Student: The target is Carrier domain-containing protein: MTKQELEAVLAEALRRIAPDVDVAEIDGDGDLRQEFDIDSIDFLNLITALGKRFSLPIPEEDYPRLRSFAAIVDYLGEKVV
The starting antibody Fv, numbered sequentially along each chain, is: VH: QVQLQESGPGLVKPSETLSLTCTVSGFDMEFIGWHWVRQAPGKGLEWLGVIKDNGLPTYNTPFTSRLTISVDTSKNQFSLKLSSVTAADTAVYYCAREVPEQGEHWGQGTLVTVSS VL: EIVLTQSPDFQSVTPKEKVTITCRASQSLDSWLHWYQQKPDQSPKLLIKHGSTLQSGIPSRFSGSGSGTDFTLTINSLEAEDAATYYCQQIYNLPLTFGQGTKLEIK

Predicted starting complex, target first:
Amino acid sequence: MTKQELEAVLAEALRRIAPDVDVAEIDGDGDLRQEFDIDSIDFLNLITALGKRFSLPIPEEDYPRLRSFAAIVDYLGEKVV
Amino acid sequence: QVQLQESGPGLVKPSETLSLTCTVSGFDMEFIGWHWVRQAPGKGLEWLGVIKDNGLPTYNTPFTSRLTISVDTSKNQFSLKLSSVTAADTAVYYCAREVPEQGEHWGQGTLVTVSS
Amino acid sequence: EIVLTQSPDFQSVTPKEKVTITCRASQSLDSWLHWYQQKPDQSPKLLIKHGSTLQSGIPSRFSGSGSGTDFTLTINSLEAEDAATYYCQQIYNLPLTFGQGTKLEIK
């Protein structure tokens, strides 16, 4: 998958948790939980959904790498291709 | 272990349709996308297109009117058809597979010559 | 479409020397670039993904660096078996594109 394709998948997954997300205004380096006011349960649901989408186990030790939109896209790119 | 093998006619006449099949041998569980790439003799690599796990193809722009990529999951095969071929379509054709965390798998390639 | 331009097109090198191959992109890729090795009559083999991640089974003399528009593949001490053509590939956007290739030969 390309970077743009992964961005689209992540944006859709994020919209399911925070329906008022404007994809064009996402701060790629911003902390997702602060930017969209999502709690720890919503974050875990997001990461779980991404793991299921790609048949990719995402271990808890990797969660500190998954704080921003850009960081999650880079992580998925590293793991998926 | 999983292996990819391209197959099809090695010689195709101009204006006809080039048809190739990529067969997966071994146990093939999951994929993200199946790519076709070609390489004209002595030239570089050219990406033709991909079919994703949702069955939807995307083609490189020069090929959108001539190229069809499809998958048959019941046979572990995916196929390429390129219509209206010319000598410029003479190349080694590769199939390649995206797999999560496993890296990439490329077939061995098959030469297709377009000649009268 | 993203254009990748490699330098040099061809290089004849002495064993044990350091070899540097560059790839310049027509737009920023961040780190979304791969390097491939292709020996005669063989399929391409992935060496480096995402600019710098060395693939399993690839000798440590290979390394990748760079981000944005300028990327470098380095072979720190060339071996005879490294004679091949090397390609960069961007995986930032569809359509996927390759550099034109860099052919390395051993003197």

Tutor: Every structure and binding effect discussed here is a prediction, not a measurement.

Student: Is the first round, heavy E98->G with light Y92->E, neutral for binding?

Tutor: No, it's predicted to be very detrimental. In the starting design, heavy E98 hydrogen-bonds to the backbone of target M1, while light Y92 rests against target K3 and forms backbone hydrogen bonds with K3 and Q4. The variant has no reliable pose, and neither swap can be blamed alone.

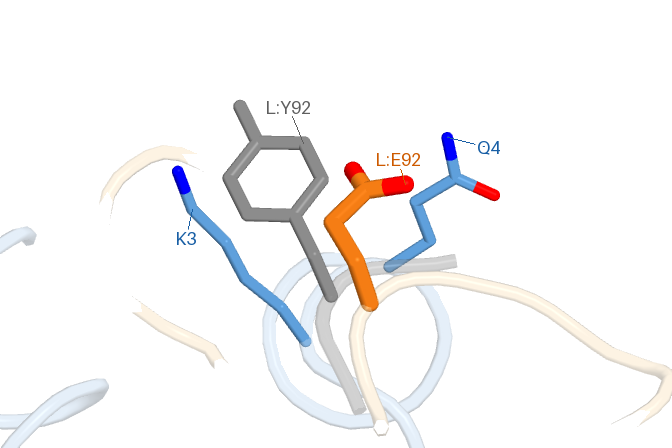
Light Y92->E beside target K3 and Q4, with the old side chain gray, the new one orange and target residues blue. The close-ups each come from a single predicted structure, whose polar contacts are dashed; the discussion ignores those that don't recur across predictions.

Student: Would heavy K52->H with light L94->Y bind better or worse than the parent sequence?

Tutor: Worse, by prediction. Heavy H52 touches target M1 and E5, trading lysine's salt bridge with E5 for a hydrogen bond. Light Y94 keeps leucine's contacts with target T2 and E5 and also hydrogen-bonds to E5. The added bonds may not repay the lost charge or the extra bulk.

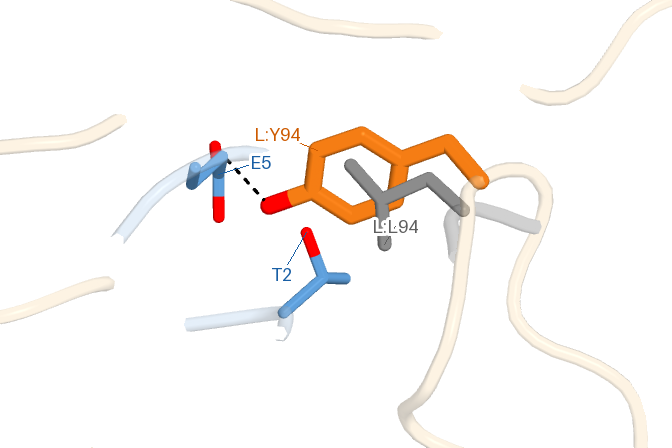
Light L94->Y beside target T2 and E5.

Student: Does heavy E98->I make this a weaker binder?

Tutor: Yes, a far weaker one in the model, with no dependable pose. Isoleucine's side chain cannot hydrogen-bond to the backbone of target M1 as glutamate does. Since this swap comes alone, it suggests that heavy E98 is a polar anchor.

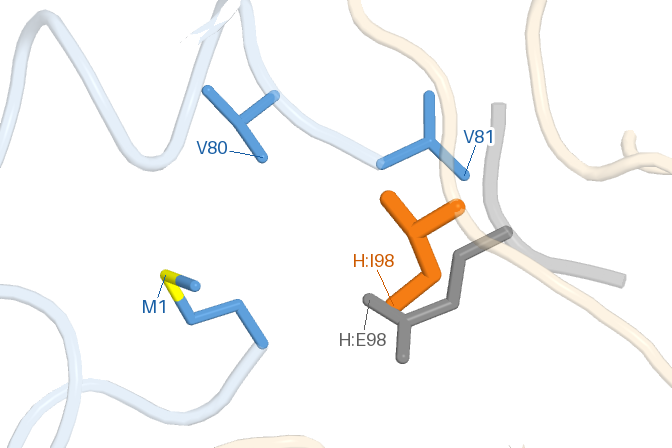
Heavy E98->I with target M1, V80 and V81.

Student: Would heavy D53->S with light L94->V be a stronger or weaker candidate?

Tutor: Much weaker, the prediction says, and it cannot be placed with confidence. Serine lacks the charge for heavy D53's salt bridge with target R53, and valine is shorter than the leucine lying against target T2 and E5. Either could matter.

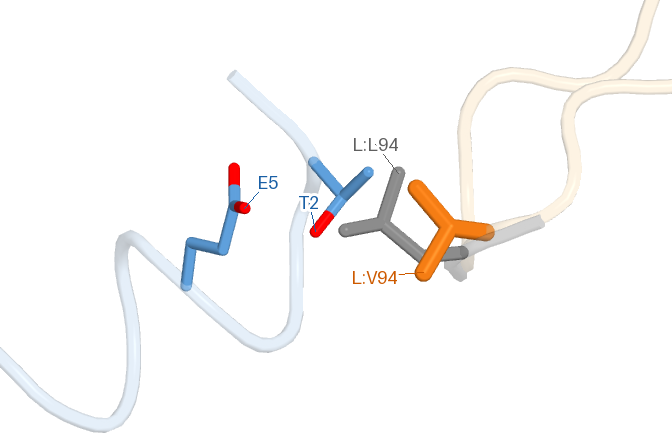
Light L94->V beside target T2 and E5.

Student: Is heavy E101->G neutral as far as binding goes?

Tutor: No, it's predicted to be beneficial, and this becomes the parent sequence. The glutamate lies against target L56 and K79, with a backbone hydrogen bond to K79. Glycine bonds to the backbone of target V80 instead. Heavy E98 gains packing against target M1, and heavy P100 against target F54, though some contacts from heavy I32 and light K49 and H50 go. Perhaps a small, flexible residue lets CDR-H3 settle better.

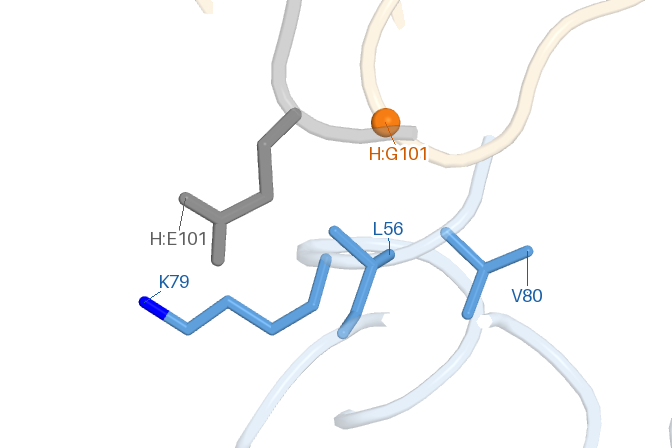
Heavy E101->G with target L56, K79 and V80.

Student: Would heavy I32->W with heavy P100->I bind better or worse?

Tutor: Far worse, as computed, with no trustworthy pose. In the parent sequence, heavy I32 touches target M1, and heavy P100 touches target F54 and L56. Tryptophan may crowd the site, or losing proline may loosen CDR-H3.

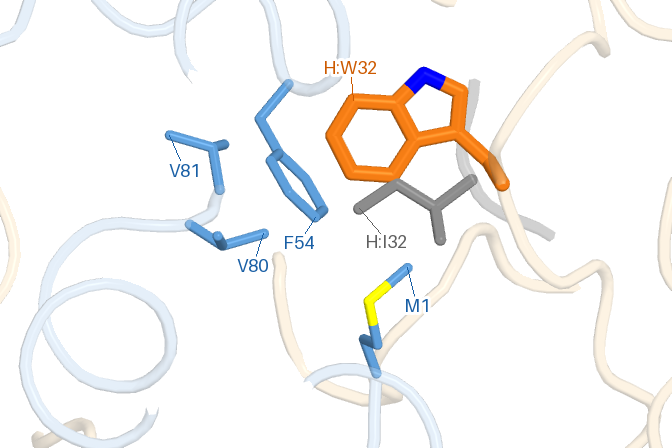
Heavy I32->W with target M1, F54, V80 and V81.

Student: Can you tell me whether heavy E98->K with light D30->A weakens binding?

Tutor: Yes, predicted binding falls sharply, and no reliable pose emerges. One swap reverses the charge facing target M1's backbone, and the other removes the acid that pairs with target K3. Both plausibly hurt.

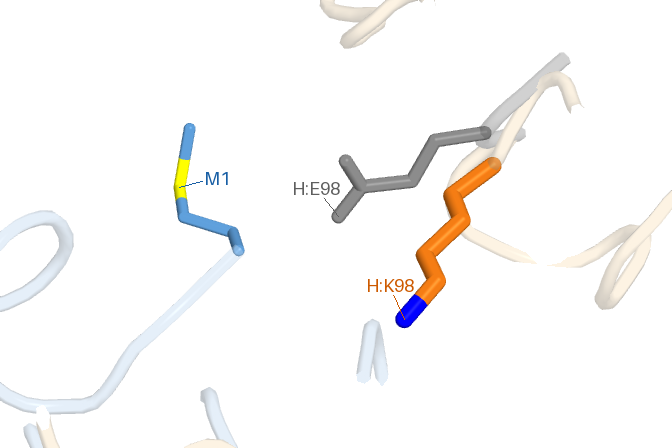
Heavy E98->K beside target M1.

Student: Is heavy E98->T with heavy G101->E a stronger or weaker candidate?

Tutor: Much weaker, it seems from the model. Heavy T98 touches target V81 but loses the bond to M1, probably for lack of reach. The restored heavy E101 only grazes target L56 and K79, without glycine's backbone bond to V80.

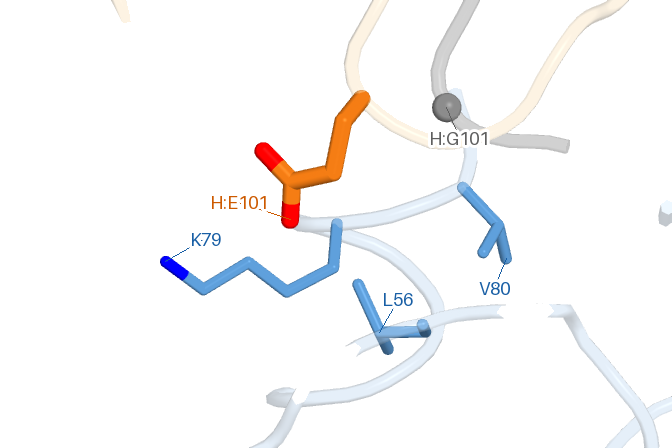
Heavy G101->E with target L56, K79 and V80.

Student: Is heavy K52->M with light I91->D a neutral change?

Tutor: No, it's modelled as detrimental. Methionine touches target E5 but cannot keep the salt bridge. Light D91 still bonds to target K3's backbone, and exchanges isoleucine's contact with target V81 for contacts with T2 and Q4. The pose shifts: heavy E30 gains a salt bridge to target R53, but light D30 loses its bridge to target K3, and heavy G101 its bond to target V80.

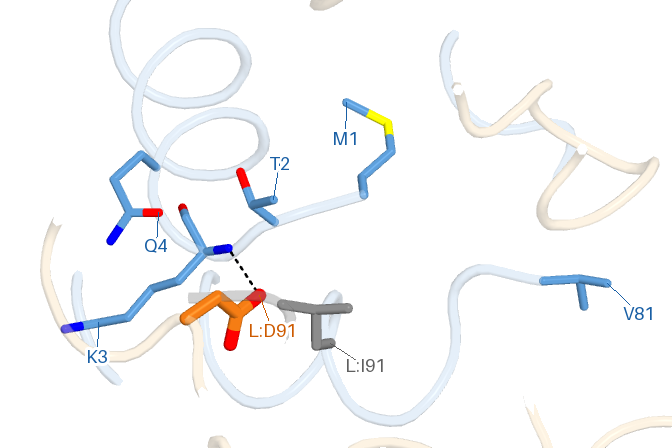
Light I91->D with target M1, T2, K3, Q4 and V81.

Student: Would heavy D53->W with light K49->R bind better or worse than the parent sequence?

Tutor: Far worse, by prediction, and its placement is uncertain. Tryptophan cannot replace the salt bridge to target R53. Light K49, a framework residue, touches target V81 and bonds to its backbone; arginine keeps the charge but may fit differently.

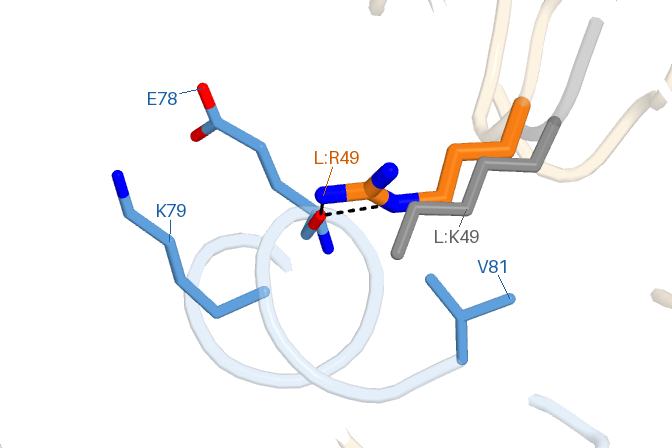
Light K49->R with target E78, K79 and V81.

Student: Does light T53->K with light N93->S make a weaker binder?

Tutor: Not weaker; it's predicted to be stronger, in fact, and both swaps join the parent sequence. Light T53 has no steady contact, whereas lysine just reaches target E78, where opposite charges may help. Light S93 touches target Q4 as asparagine does. Light Y92 gains packing against Q4 and light H50 regains its bond to target G77's backbone, while heavy E98 packs less against target M1. The credit can't be divided between the swaps.

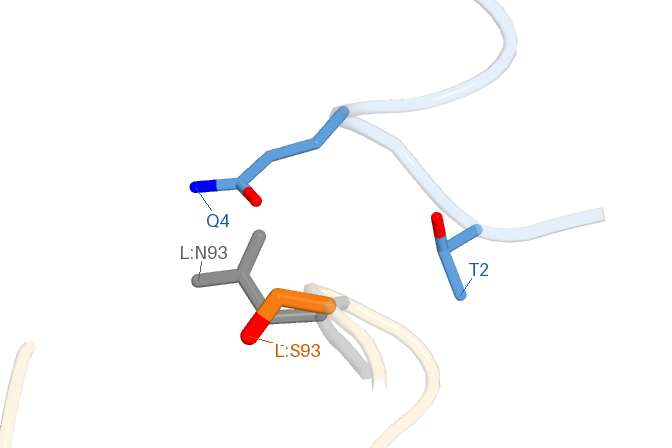
Light N93->S beside target T2 and Q4.

Student: Would light Y92->P be a stronger or weaker candidate?

Tutor: Far weaker, as modelled. Proline keeps the backbone bonds with target K3 and Q4 but loses tyrosine's packing against both. Light H50's bond to target G77 and light L94's contact with target E5 also go. Backbone bonding alone seems insufficient here.

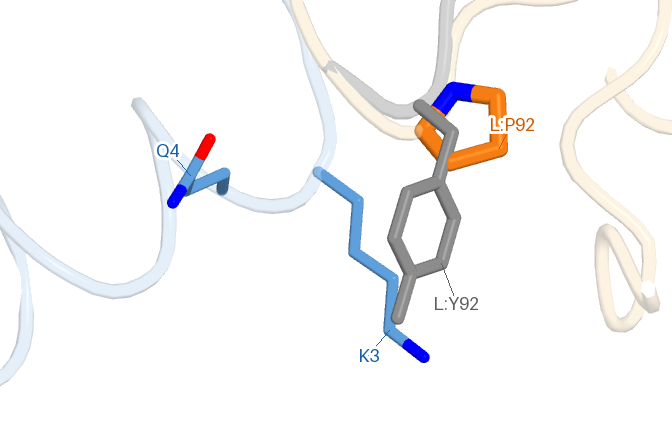
Light Y92->P beside target K3 and Q4.

Student: Is heavy I32->G with light W32->E neutral?

Tutor: No, it's predicted to be highly detrimental. Glycine loses heavy I32's contact with target M1. Light W32 spreads across target T2, K3, L6, V73 and G77, a surface glutamate is unlikely to cover. The binder takes a different pose, with light E32 against target R33 and near the like charge of target D31.

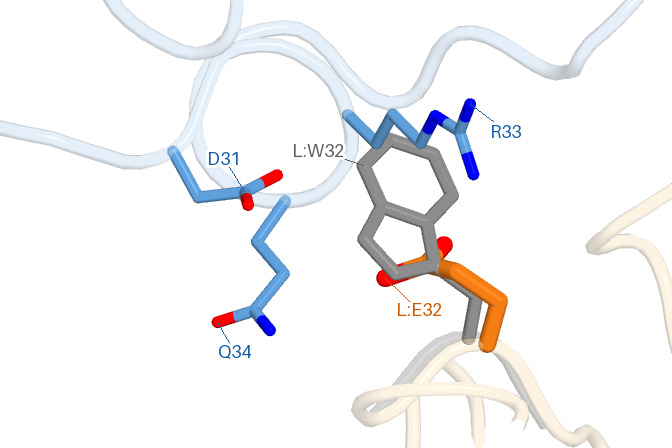
Light W32->E with target D31, R33 and Q34, the old binder laid onto the new pose.

Student: Would heavy E98->I with heavy P100->W bind better or worse?

Tutor: Far worse in the prediction, without a credible pose. Isoleucine again cannot supply the bond to target M1. Heavy P100 only brushes target F54, L56 and V80, and tryptophan's effect there is unclear, since heavy E98->I alone does so poorly in an earlier round.

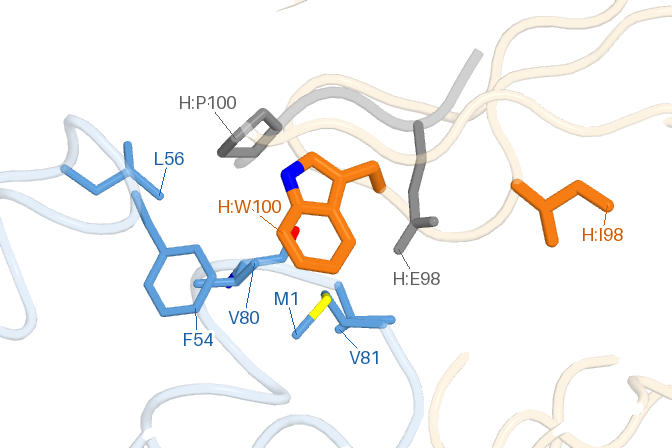
Heavy P100->W and E98->I with target M1, F54, L56, V80 and V81, the variant laid onto the earlier design's pose.

Student: I wonder whether heavy E30->G with heavy G101->E weakens binding.

Tutor: Yes, it's expected to bind much more weakly. Heavy G30 loses glutamate's hydrogen bond to target S55. Heavy E101 lies against target L56 and K79 and keeps the backbone bond to K79, but loses the one to V80. Both losses may contribute.

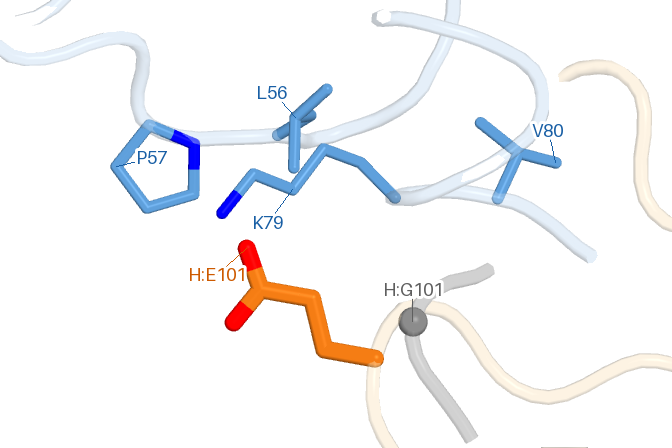
Heavy G101->E with target L56, P57, K79 and V80.

Student: Is heavy K52->H with light Y92->W a stronger or weaker candidate?

Tutor: Neither; it seems equivalent in the model, so the parent sequence stays. Light W92 preserves tyrosine's backbone bonds and packing with target K3 and Q4, suggesting that another aromatic ring serves. Heavy H52 again touches target M1 and E5, with a hydrogen bond replacing the salt bridge. Light D30 loses its bridge to target K3.

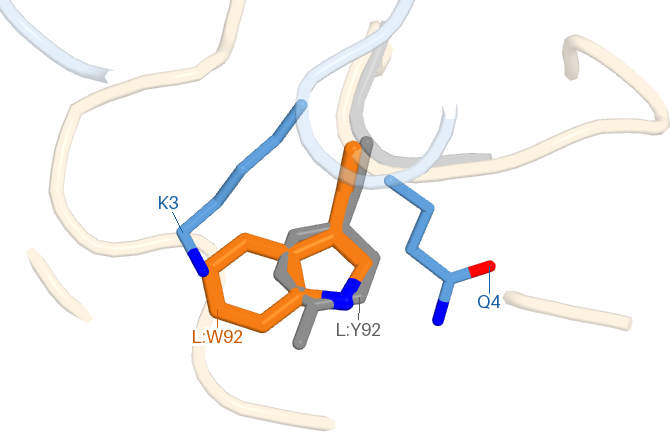
Light Y92->W beside target K3 and Q4.

Student: Is heavy K52->Y with heavy P57->I neutral for binding?

Tutor: No, it's predicted to be beneficial, and both swaps are kept. Heavy Y52 replaces the salt bridge to target E5 with a hydrogen bond and lies against target M1 and E5, while heavy I32 loses touch with M1. The larger ring may fit well, but histidine makes the same contacts, and neither residue at heavy 57 steadily touches the target. The contacts therefore don't fully explain the gain.

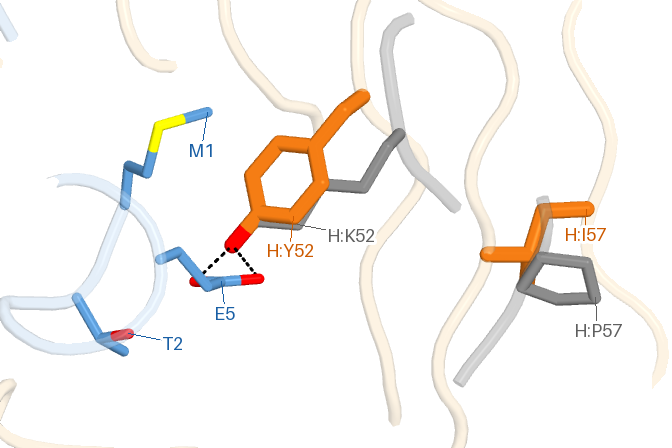
Heavy K52->Y and P57->I with target M1, T2 and E5.

Student: Which design comes out best overall?

Tutor: The one carrying heavy K52->Y, P57->I and E101->G with light T53->K and N93->S. It has a confidently modelled interface and is predicted to bind far better than the start. Its sequence is: VH: QVQLQESGPGLVKPSETLSLTCTVSGFDMEFIGWHWVRQAPGKGLEWLGVIYDNGLITYNTPFTSRLTISVDTSKNQFSLKLSSVTAADTAVYYCAREVPGQGEHWGQGTLVTVSS VL: EIVLTQSPDFQSVTPKEKVTITCRASQSLDSWLHWYQQKPDQSPKLLIKHGSKLQSGIPSRFSGSGSGTDFTLTINSLEAEDAATYYCQQIYSLPLTFGQGTKLEIK

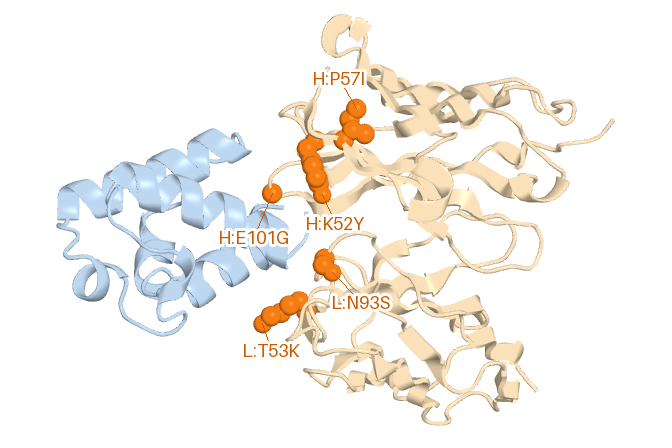
The whole final complex, with the target pale blue, the binder pale orange and side chains that differ from the start as orange spheres.

Student: So what does this target want from a binder?

Tutor: The predictions favor a binder that holds both ends of the target chain. Single swaps give the clearest evidence: glutamate at heavy 98 to bond with target M1's backbone, glycine at heavy 101 to meet target V80's backbone, and an aromatic ring at light 92 against target K3 and Q4.

Paired swaps give looser support for light W32 across the target's two terminal helices, light L94 against target T2 and E5, and heavy Y52 against target M1 and E5. The favored design also matches charges, with heavy D53 facing target R53, light D30 facing target K3 and light K53 near target E78, and it keeps heavy E30's bond to target S55.

The predictions argue against replacing heavy E98, putting proline at light 92 or restoring glutamate at heavy 101. More tentatively, they disfavor tryptophan at heavy 32, 53 or 100, and acids at light 32, 91 or 92.